# Mutating a minibinder against a fungal thioredoxin domain-containing protein

The target was a thioredoxin domain-containing protein from *Batrachochytrium dendrobatidis*.

Target sequence: MVTPGTTIEAGDDLDAILRQAHHIPVIVDFYADWCGPCRILGPVLEKLVSANGKCILVKVNIDEAQEVSSRYQIASLPTVAAFRDGVLVDSFLGSRDPTFIKEFIEKISK

Starting binder: DELPRLIERFRRKNRRMYESLVRQVEDFLELVERIAENGGNGEDAEFLEELAEVLMEQYERYQNFNRRMLRKILREFRREQ

The two are predicted to dock like this:
């Protein structure tokens, strides 16, 4: 079930979720429990996606999703990727301030 | 059998944690430079302080992970002697 403005936890089932989200942009937050900056980024993404209401946030813990982390070649955290109709359309790495993140979400939502 | 699996798990996760730390510190420094050049505000300072706190916590988690894994590897090495 994919509803714009919501947040979903996913694992190795990520590709299935991307297929279910036809015509809805999906922002994927790759994180791990040991990643300090991920703890700041996650809540900011959740709030901004909810306020935007036009895309879905999917959170993936890379320590619990080894096939997905290898397939998408996740080497460092944080890593955020945006998909539309199953195709990667944008991404960013590392710590970014909230203004950058808000603009990223607005851009993906157009 | 156990020892090779432990070594590979340590190697993979250690590399990922280390590379993330290096990147995250550089990102922090670049943010500080940009905010300083543009004249930051109280919200910027609060964000940087929170980011610094989580980076320090991540360093501690990295050290604890290394300590734990080195002990496991040594214990398994001795067991297989």
């Amino acid at each position: 079930m994919v509803t714009p403005g919501t947040t979903i936890e996913a694992g190795d089932d990520l590709d299935a979720i991307l297929r279910q989200a036809h015509h809805i942009p999906v922002i994927v937050d790759f994180y791990a429990d040991w990643c300090g900056p991920c703890r700041i980024l996650g809540p900011v993404l959740e709030k901004l996606v909810s306020a935007n209401g036009k895309c879905i946030l999917v959170k993936v813990n890379i320590d619990e999703a080894q096939e997905v982390s290898s397939r998408y070649q996740i080497a460092s955290l944080p890593t955020v990727a945006a998909f539309r109709d199953g195709v990667l359309v944008d991404s960013f790495l590392g710590s970014r301030d909230p203004t950058f993140i808000k603009e990223f979400i607005e851009k993906i939502s157009k | 059998d156990e020892l090779p699996r432990l070594i590979e798990r340590f190697r993979r996760k250690n590399r990922r944690m280390y590379e993330s730390l290096v990147r995250q510190v550089e990102d922090f420094l670049e943010l500080v430079e940009r905010i300083a050049e543009n004249g930051g505000n109280g919200e910027d300072a609060e964000f940087l302080e929170e980011l610094a706190e989580v980076l320090m916590e991540q360093y501690e988690r990295y050290q604890n992970f290394n300590r734990r894994m080195l002990r496991k590897i040594l214990r398994e090495f001795r067991r297989e002697q």

Every structure and binding effect described here was computed rather than measured.

## 1. Phe47Tyr + Leu55Ile + Glu57Phe

Benchmarked against the starting design, the first reference, this variant ranked far lower for predicted binding. On the binder's second helix, Phe47 had rested against target Asp97 and Pro98, Leu55 against Pro37, and Glu57 had paired with target Arg39. Phenylalanine cannot form that salt bridge, but the variant could not be reliably placed, and no single mutation could be blamed.

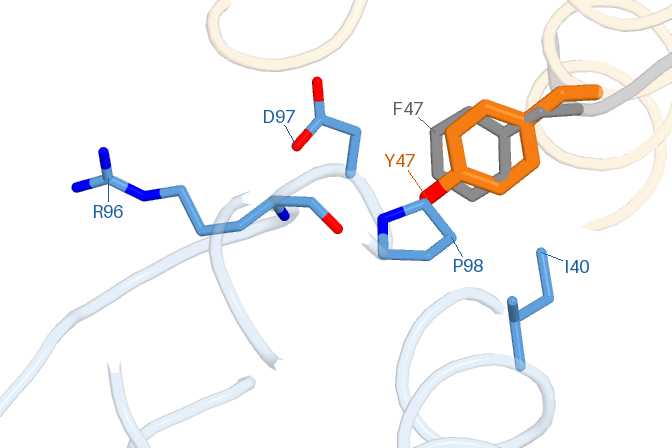
Phe47Tyr, overlaid on the earlier pose, near target Ile40, Arg96, Asp97 and Pro98, with the old side chain gray, the new one orange and target residues blue. Only one of the repeated predictions is pictured each time, with dashes for its possible hydrogen bonds; only those that persist from model to model count as bonds in the text.

## 2. Leu51Tyr

Predicted affinity after Leu51Tyr stood below that of the reference. Binder Leu51 had nestled among target Pro37, Ile40 and Ser95. The new complex was uncertain, but a large, rigid ring plausibly fitted that space poorly.

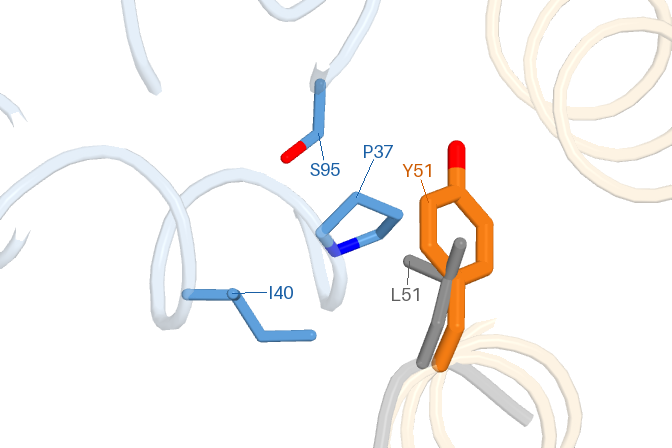
Leu51Tyr with target Pro37, Ile40 and Ser95.

## 3. Ser20Asn + Leu51Thr + Leu55Val

This variant was annotated as strongly affinity-lowering in the prediction. Ser20, on the binder's first helix, had touched target Trp34 and Ser76 and hydrogen-bonded to the Leu77 backbone. No dependable binding geometry emerged. Enlarging the serine may have crowded that loop, or shortening both leucines may have left too little cover for target Pro37.

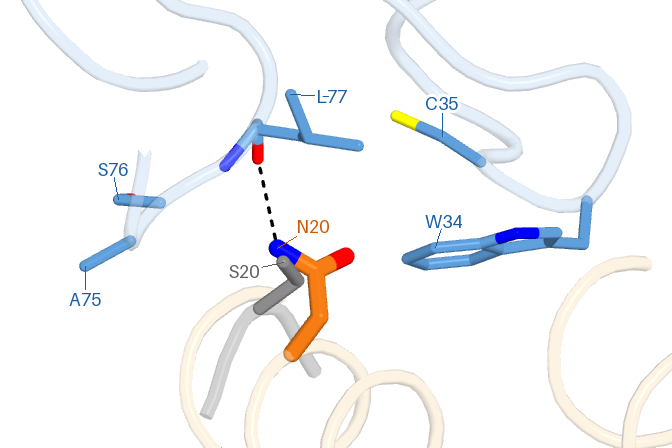
Ser20Asn with target Trp34, Ser76 and Leu77.

## 4. Arg16Lys + Asp27Glu

Compared with the reference, this variant ranked lower for predicted binding. On the first helix, Arg16 had hydrogen-bonded to the backbone of target Ile74, and Asp27 to that of Ser95. Both mutations kept the charge but altered the side chain's reach. Without a trustworthy model, the cause remained open.

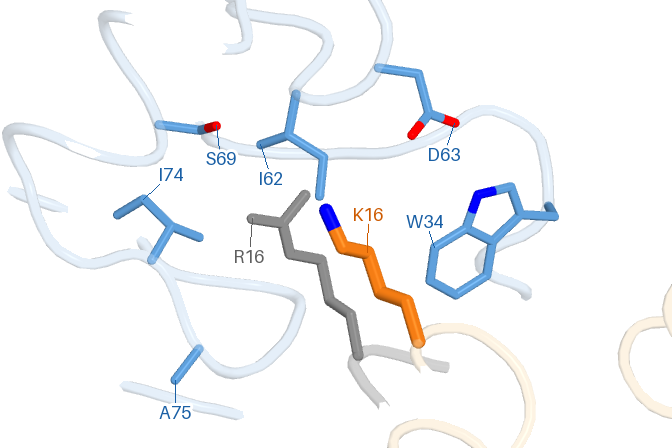
Arg16Lys with target Trp34, Ile62 and Ile74.

## 5. Arg16Leu + Ser20Leu

Modelled affinity after these mutations stood far below that of the reference, and the binder's placement was unresolved. Leucine side chains cannot hydrogen-bond to the backbone of target Ile74 or Leu77. Added bulk at binder position 20 was another possible cause.

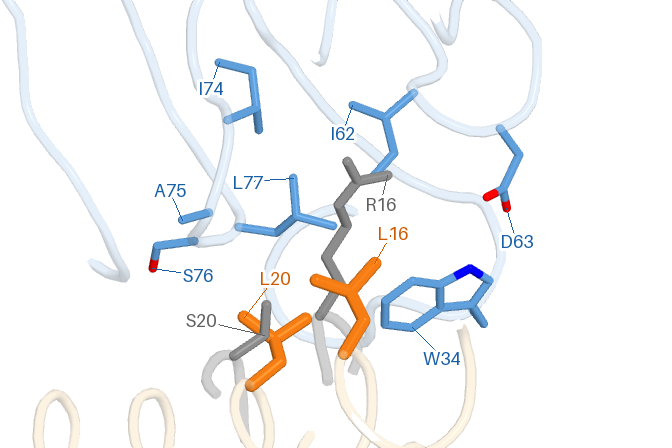
Ser20Leu and Arg16Leu with target Trp34, Ile74 and Leu77.

## 6. Gln24Asn + Leu55Ile

This variant was predicted to be strongly affinity-enhancing and became the reference. Binder Asn24 kept glutamine's contact with target Pro37 and its hydrogen bond to the Leu77 backbone, while Ile55 still met Pro37. Elsewhere, binder Arg23 reached target Gly94, although Gln58 left target Trp34 and Arg61 lost its bond to the Asp33 backbone.

The shorter amide may have let the first helix sit closer, but such similar contacts hardly explained the gain, and neither mutation was tested alone.

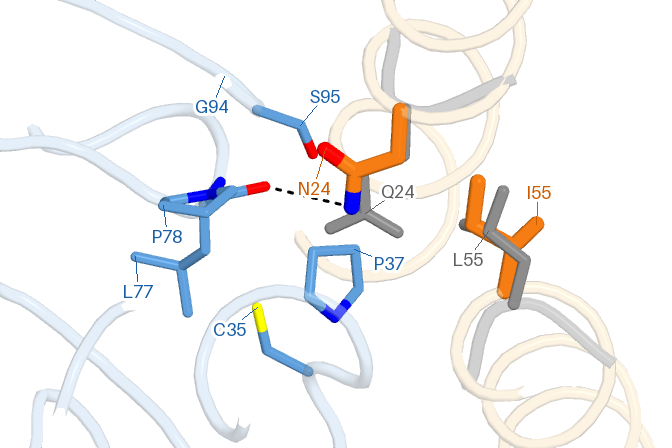
Gln24Asn and Leu55Ile with target Pro37, Leu77 and Ser95.

## 7. Leu51Ile

Benchmarked against the new reference, Leu51Ile ranked far lower for computed binding. Isoleucine kept target Ile40 and Ser95 but lost Pro37. Binder Arg16 also lost its bond to target Ile74, and Ser20 its packing against Ser76 and Leu77. Branching closer to the backbone may have shifted how the whole binder sat.

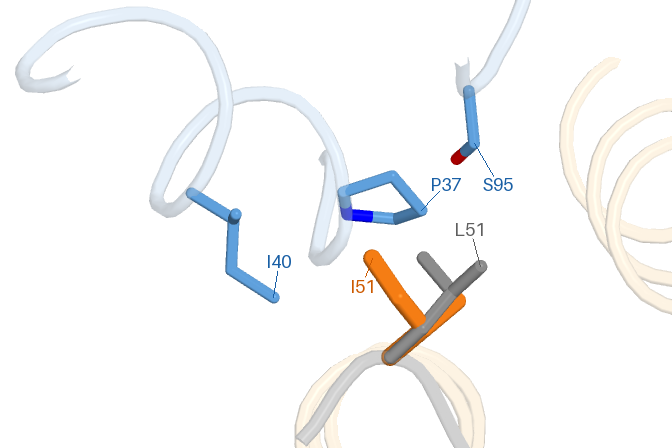
Leu51Ile with target Pro37, Ile40 and Ser95.

## 8. Met17Phe + Val54Ile + Ile55Val

Expected affinity after these mutations stood far below that of the reference. Binder Met17 had lain against target Trp34, Val54 against Gly36, Pro37 and Ile40, and Ile55 against Pro37. All stayed hydrophobic, which suggested that shape mattered, though no reliable complex showed where.

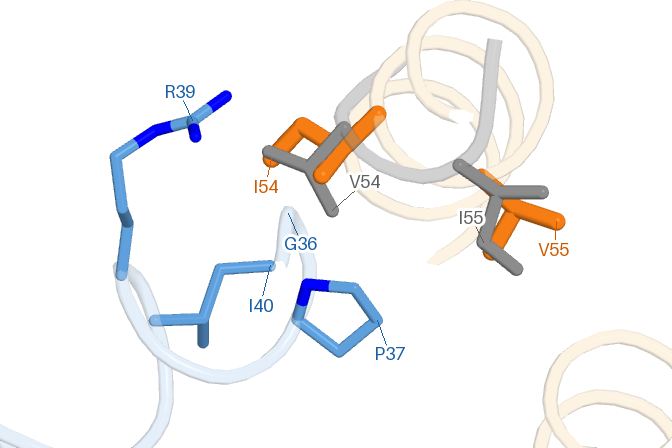
Val54Ile and Ile55Val, overlaid on the earlier pose, near target Gly36, Pro37 and Ile40.

## 9. Asp27Glu + Leu31Ile + Arg34Tyr

This variant was annotated as strongly lowering predicted affinity. Binder Glu27 gained a salt bridge with target Arg96 but lost aspartate's hydrogen bond to the Ser95 backbone. Ile31, like the leucine, only grazed the target. Tyr34 gave up the arginine's salt bridge with target Asp97, and binder Gln58 lost its bond to the Gly36 backbone. The new charge pair apparently did not offset these losses.

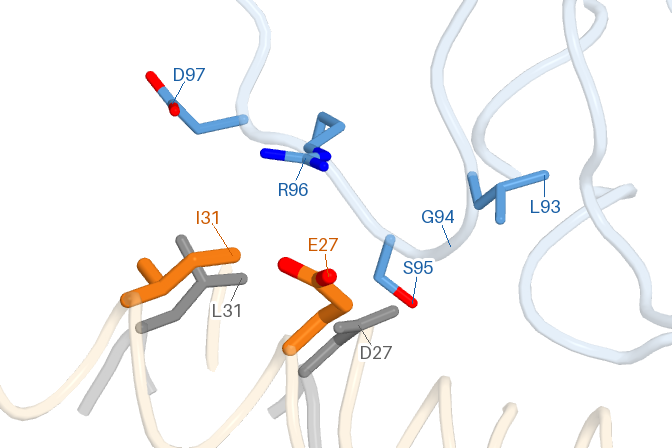
Asp27Glu and Leu31Ile with target Ser95, Arg96 and Asp97.

## 10. Arg23Trp

Against the reference, Arg23Trp ranked far lower for predicted binding. Binder Arg23 had stretched along target Leu93 and Gly94 and hydrogen-bonded to Ser76. The variant had no convincing placement, perhaps because a broad indole could not follow the path of a slender, flexible chain.

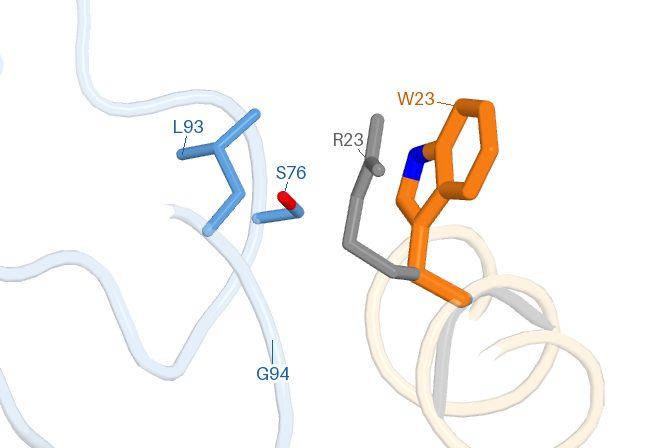
Arg23Trp, overlaid on the earlier pose, near target Ser76, Leu93 and Gly94.

## 11. Leu51Phe

Computed affinity after Leu51Phe stood far below that of the reference. The ring touched target Pro37 and Ser95 but lost Ile40. Binder Phe47 also came away from target Asp97 and Pro98, and Ile55 from Pro37, as though the extra bulk had propped up the second helix.

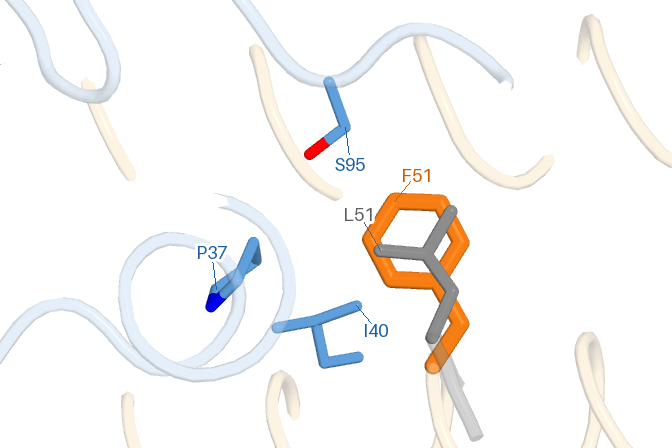
Leu51Phe with target Pro37, Ile40 and Ser95.

## 12. Arg16Thr

Arg16Thr was predicted to be affinity-enhancing and became the reference. Threonine stayed against target Trp34 but gave up arginine's contact with Ile62 and its bond to the Ile74 backbone. Binder Arg61 regained its bond to the target Asp33 backbone. The contacts did not clearly explain the gain, although a compact side chain may have been easier to accommodate beside Trp34.

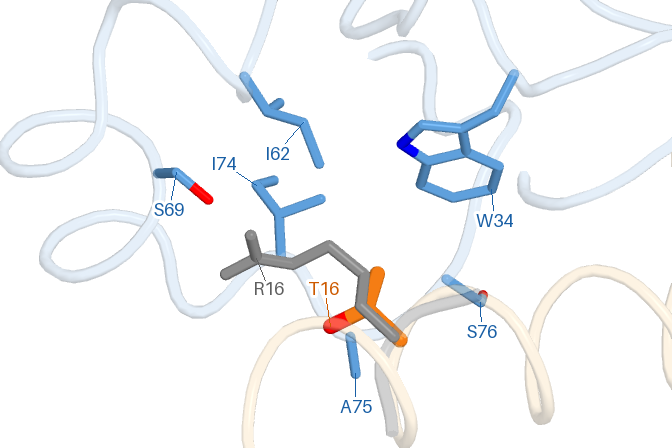
Arg16Thr with target Trp34, Ile62 and Ile74.

## 13. Glu19Asn + Arg23Lys + Gln58Leu

Benchmarked against the reference, this variant ranked higher for predicted binding and replaced it. Where Glu19 had only skimmed the target, Asn19 hydrogen-bonded to the Ala75 backbone and lay against Ser76. Lys23 kept target Leu93 and Gly94, but lost the bond to Ser76 and sat near the similarly charged Arg96. Leu58 traded glutamine's bond to the target Gly36 backbone for contact with Trp34 and Pro37, nonpolar rings that suit leucine.

Binder Asn24 also gained a bond to the target Ser95 backbone and Arg34 paired with Asp97, while Leu51 lost Pro37. The credit could not be divided among the mutations.

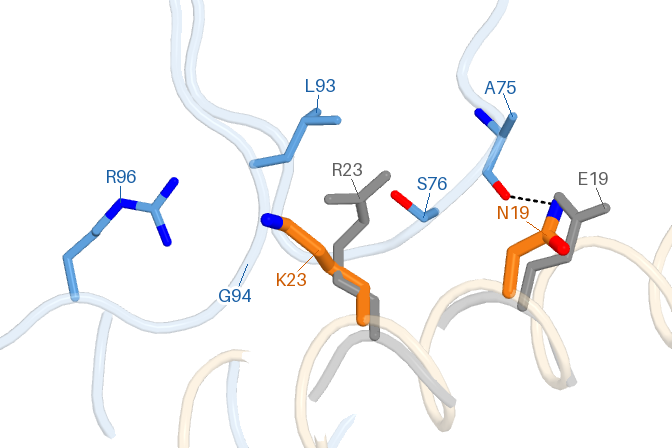
Arg23Lys and Glu19Asn with target Ala75, Ser76, Leu93, Gly94 and Arg96.

## 14. Val54Gly + Arg68Glu + Arg78Ala

Predicted affinity after these mutations stood about level with that of the reference, which was retained. Glycine gave up most of valine's contact with target Gly36, Pro37 and Ile40, while binder Leu51 regained Pro37, possibly compensating. Binder positions 68 and 78 had no lasting target contact before or after.

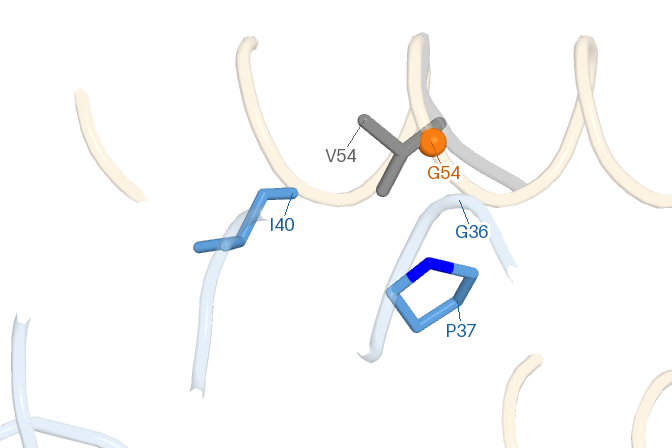
Val54Gly with target Gly36, Pro37 and Ile40.

## 15. Tyr18Leu + Val54Gly

This variant was annotated as roughly affinity-preserving in the prediction and was not adopted. Neither side chain at binder position 18 engaged the target. Gly54 again made only glancing contact, while binder Leu51 reached target Pro37 and Phe47 reached Arg96.

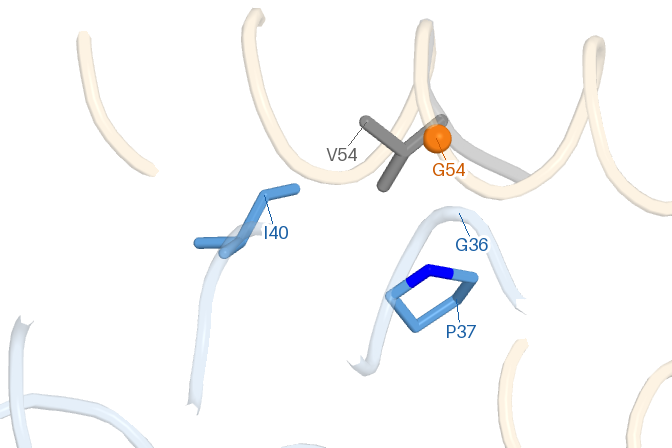
Val54Gly beside target Gly36, Pro37 and Ile40.

## 16. Val54Gly

Against the reference, Val54Gly alone ranked about equally for modelled binding and was set aside. Binder Leu51 once more met target Pro37. Valine's side chain thus seemed dispensable here, despite lying in the interface.

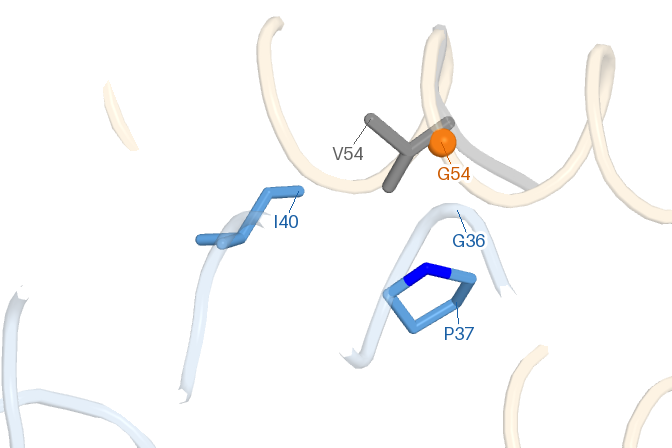
Val54Gly near target Gly36, Pro37 and Ile40.

## 17. Arg5Lys + Val54Gly + Arg67Pro

Expected affinity after these mutations stood about level with that of the unchanged reference. Gly54 behaved as before, and binder Thr16 picked up target Ala75. Binder positions 5 and 67 lay outside the interface. Proline usually disrupts helices, so this result was no assurance of stable folding.

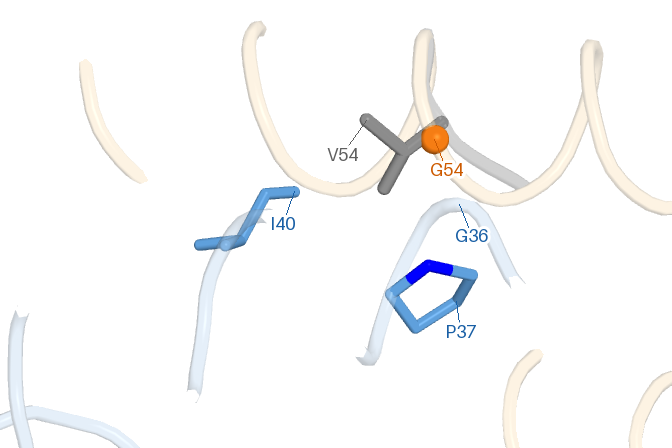
Val54Gly next to target Gly36, Pro37 and Ile40.

## 18. Glu57Asp

Glu57Asp was predicted to be roughly affinity-preserving and was not carried forward. The shorter acid kept the salt bridge with target Arg39, probably because arginine's flexibility absorbed the difference.

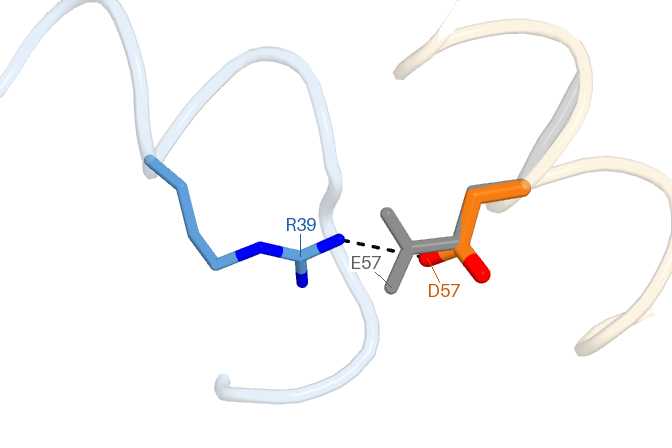
Glu57Asp with target Arg39.

## What this target wants from a binder

The best design was variant 13, carrying Arg16Thr + Glu19Asn + Arg23Lys + Gln24Asn + Leu55Ile + Gln58Leu. It ranked far above the start for predicted binding, with a confidently modelled interface.

Final binder: DELPRLIERFRRKNRTMYNSLVKNVEDFLELVERIAENGGNGEDAEFLEELAEVIMELYERYQNFNRRMLRKILREFRREQ

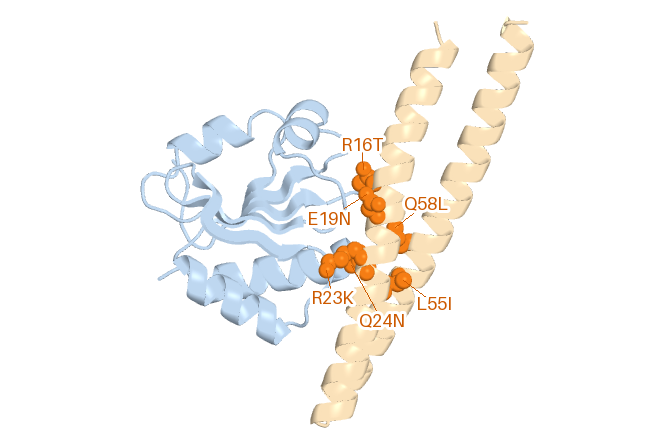
The final complex, with the target pale blue, the binder pale orange and side chains that differ from the start as orange spheres.

The predictions favored compact polar side chains on the binder's first helix, where Asn19, Ser20, Asn24 and Asp27 hydrogen-bonded to the target backbone at Ala75, Leu77 and Ser95. Binder Thr16, Met17 and Leu58 covered target Trp34, and a slender Lys23 lay along Leu93 and Gly94.

On the second helix, they favored well-fitted hydrophobic side chains: Phe47 by target Pro98, Leu58 by Pro37, and especially Leu51 by Ile40 and Ser95, where no tested substitute matched leucine. Binder Lys13, Arg34 and Glu57 complemented target Asp63, Asp97 and Arg39. Position 57 accepted either acid, and position 54 tolerated glycine.

The clearest things to avoid were aromatic rings or isoleucine at binder position 51 and tryptophan at 23. Larger residues at 20, glutamate at 27 and valine at 55 also accompanied predicted losses, but only in combination with other mutations.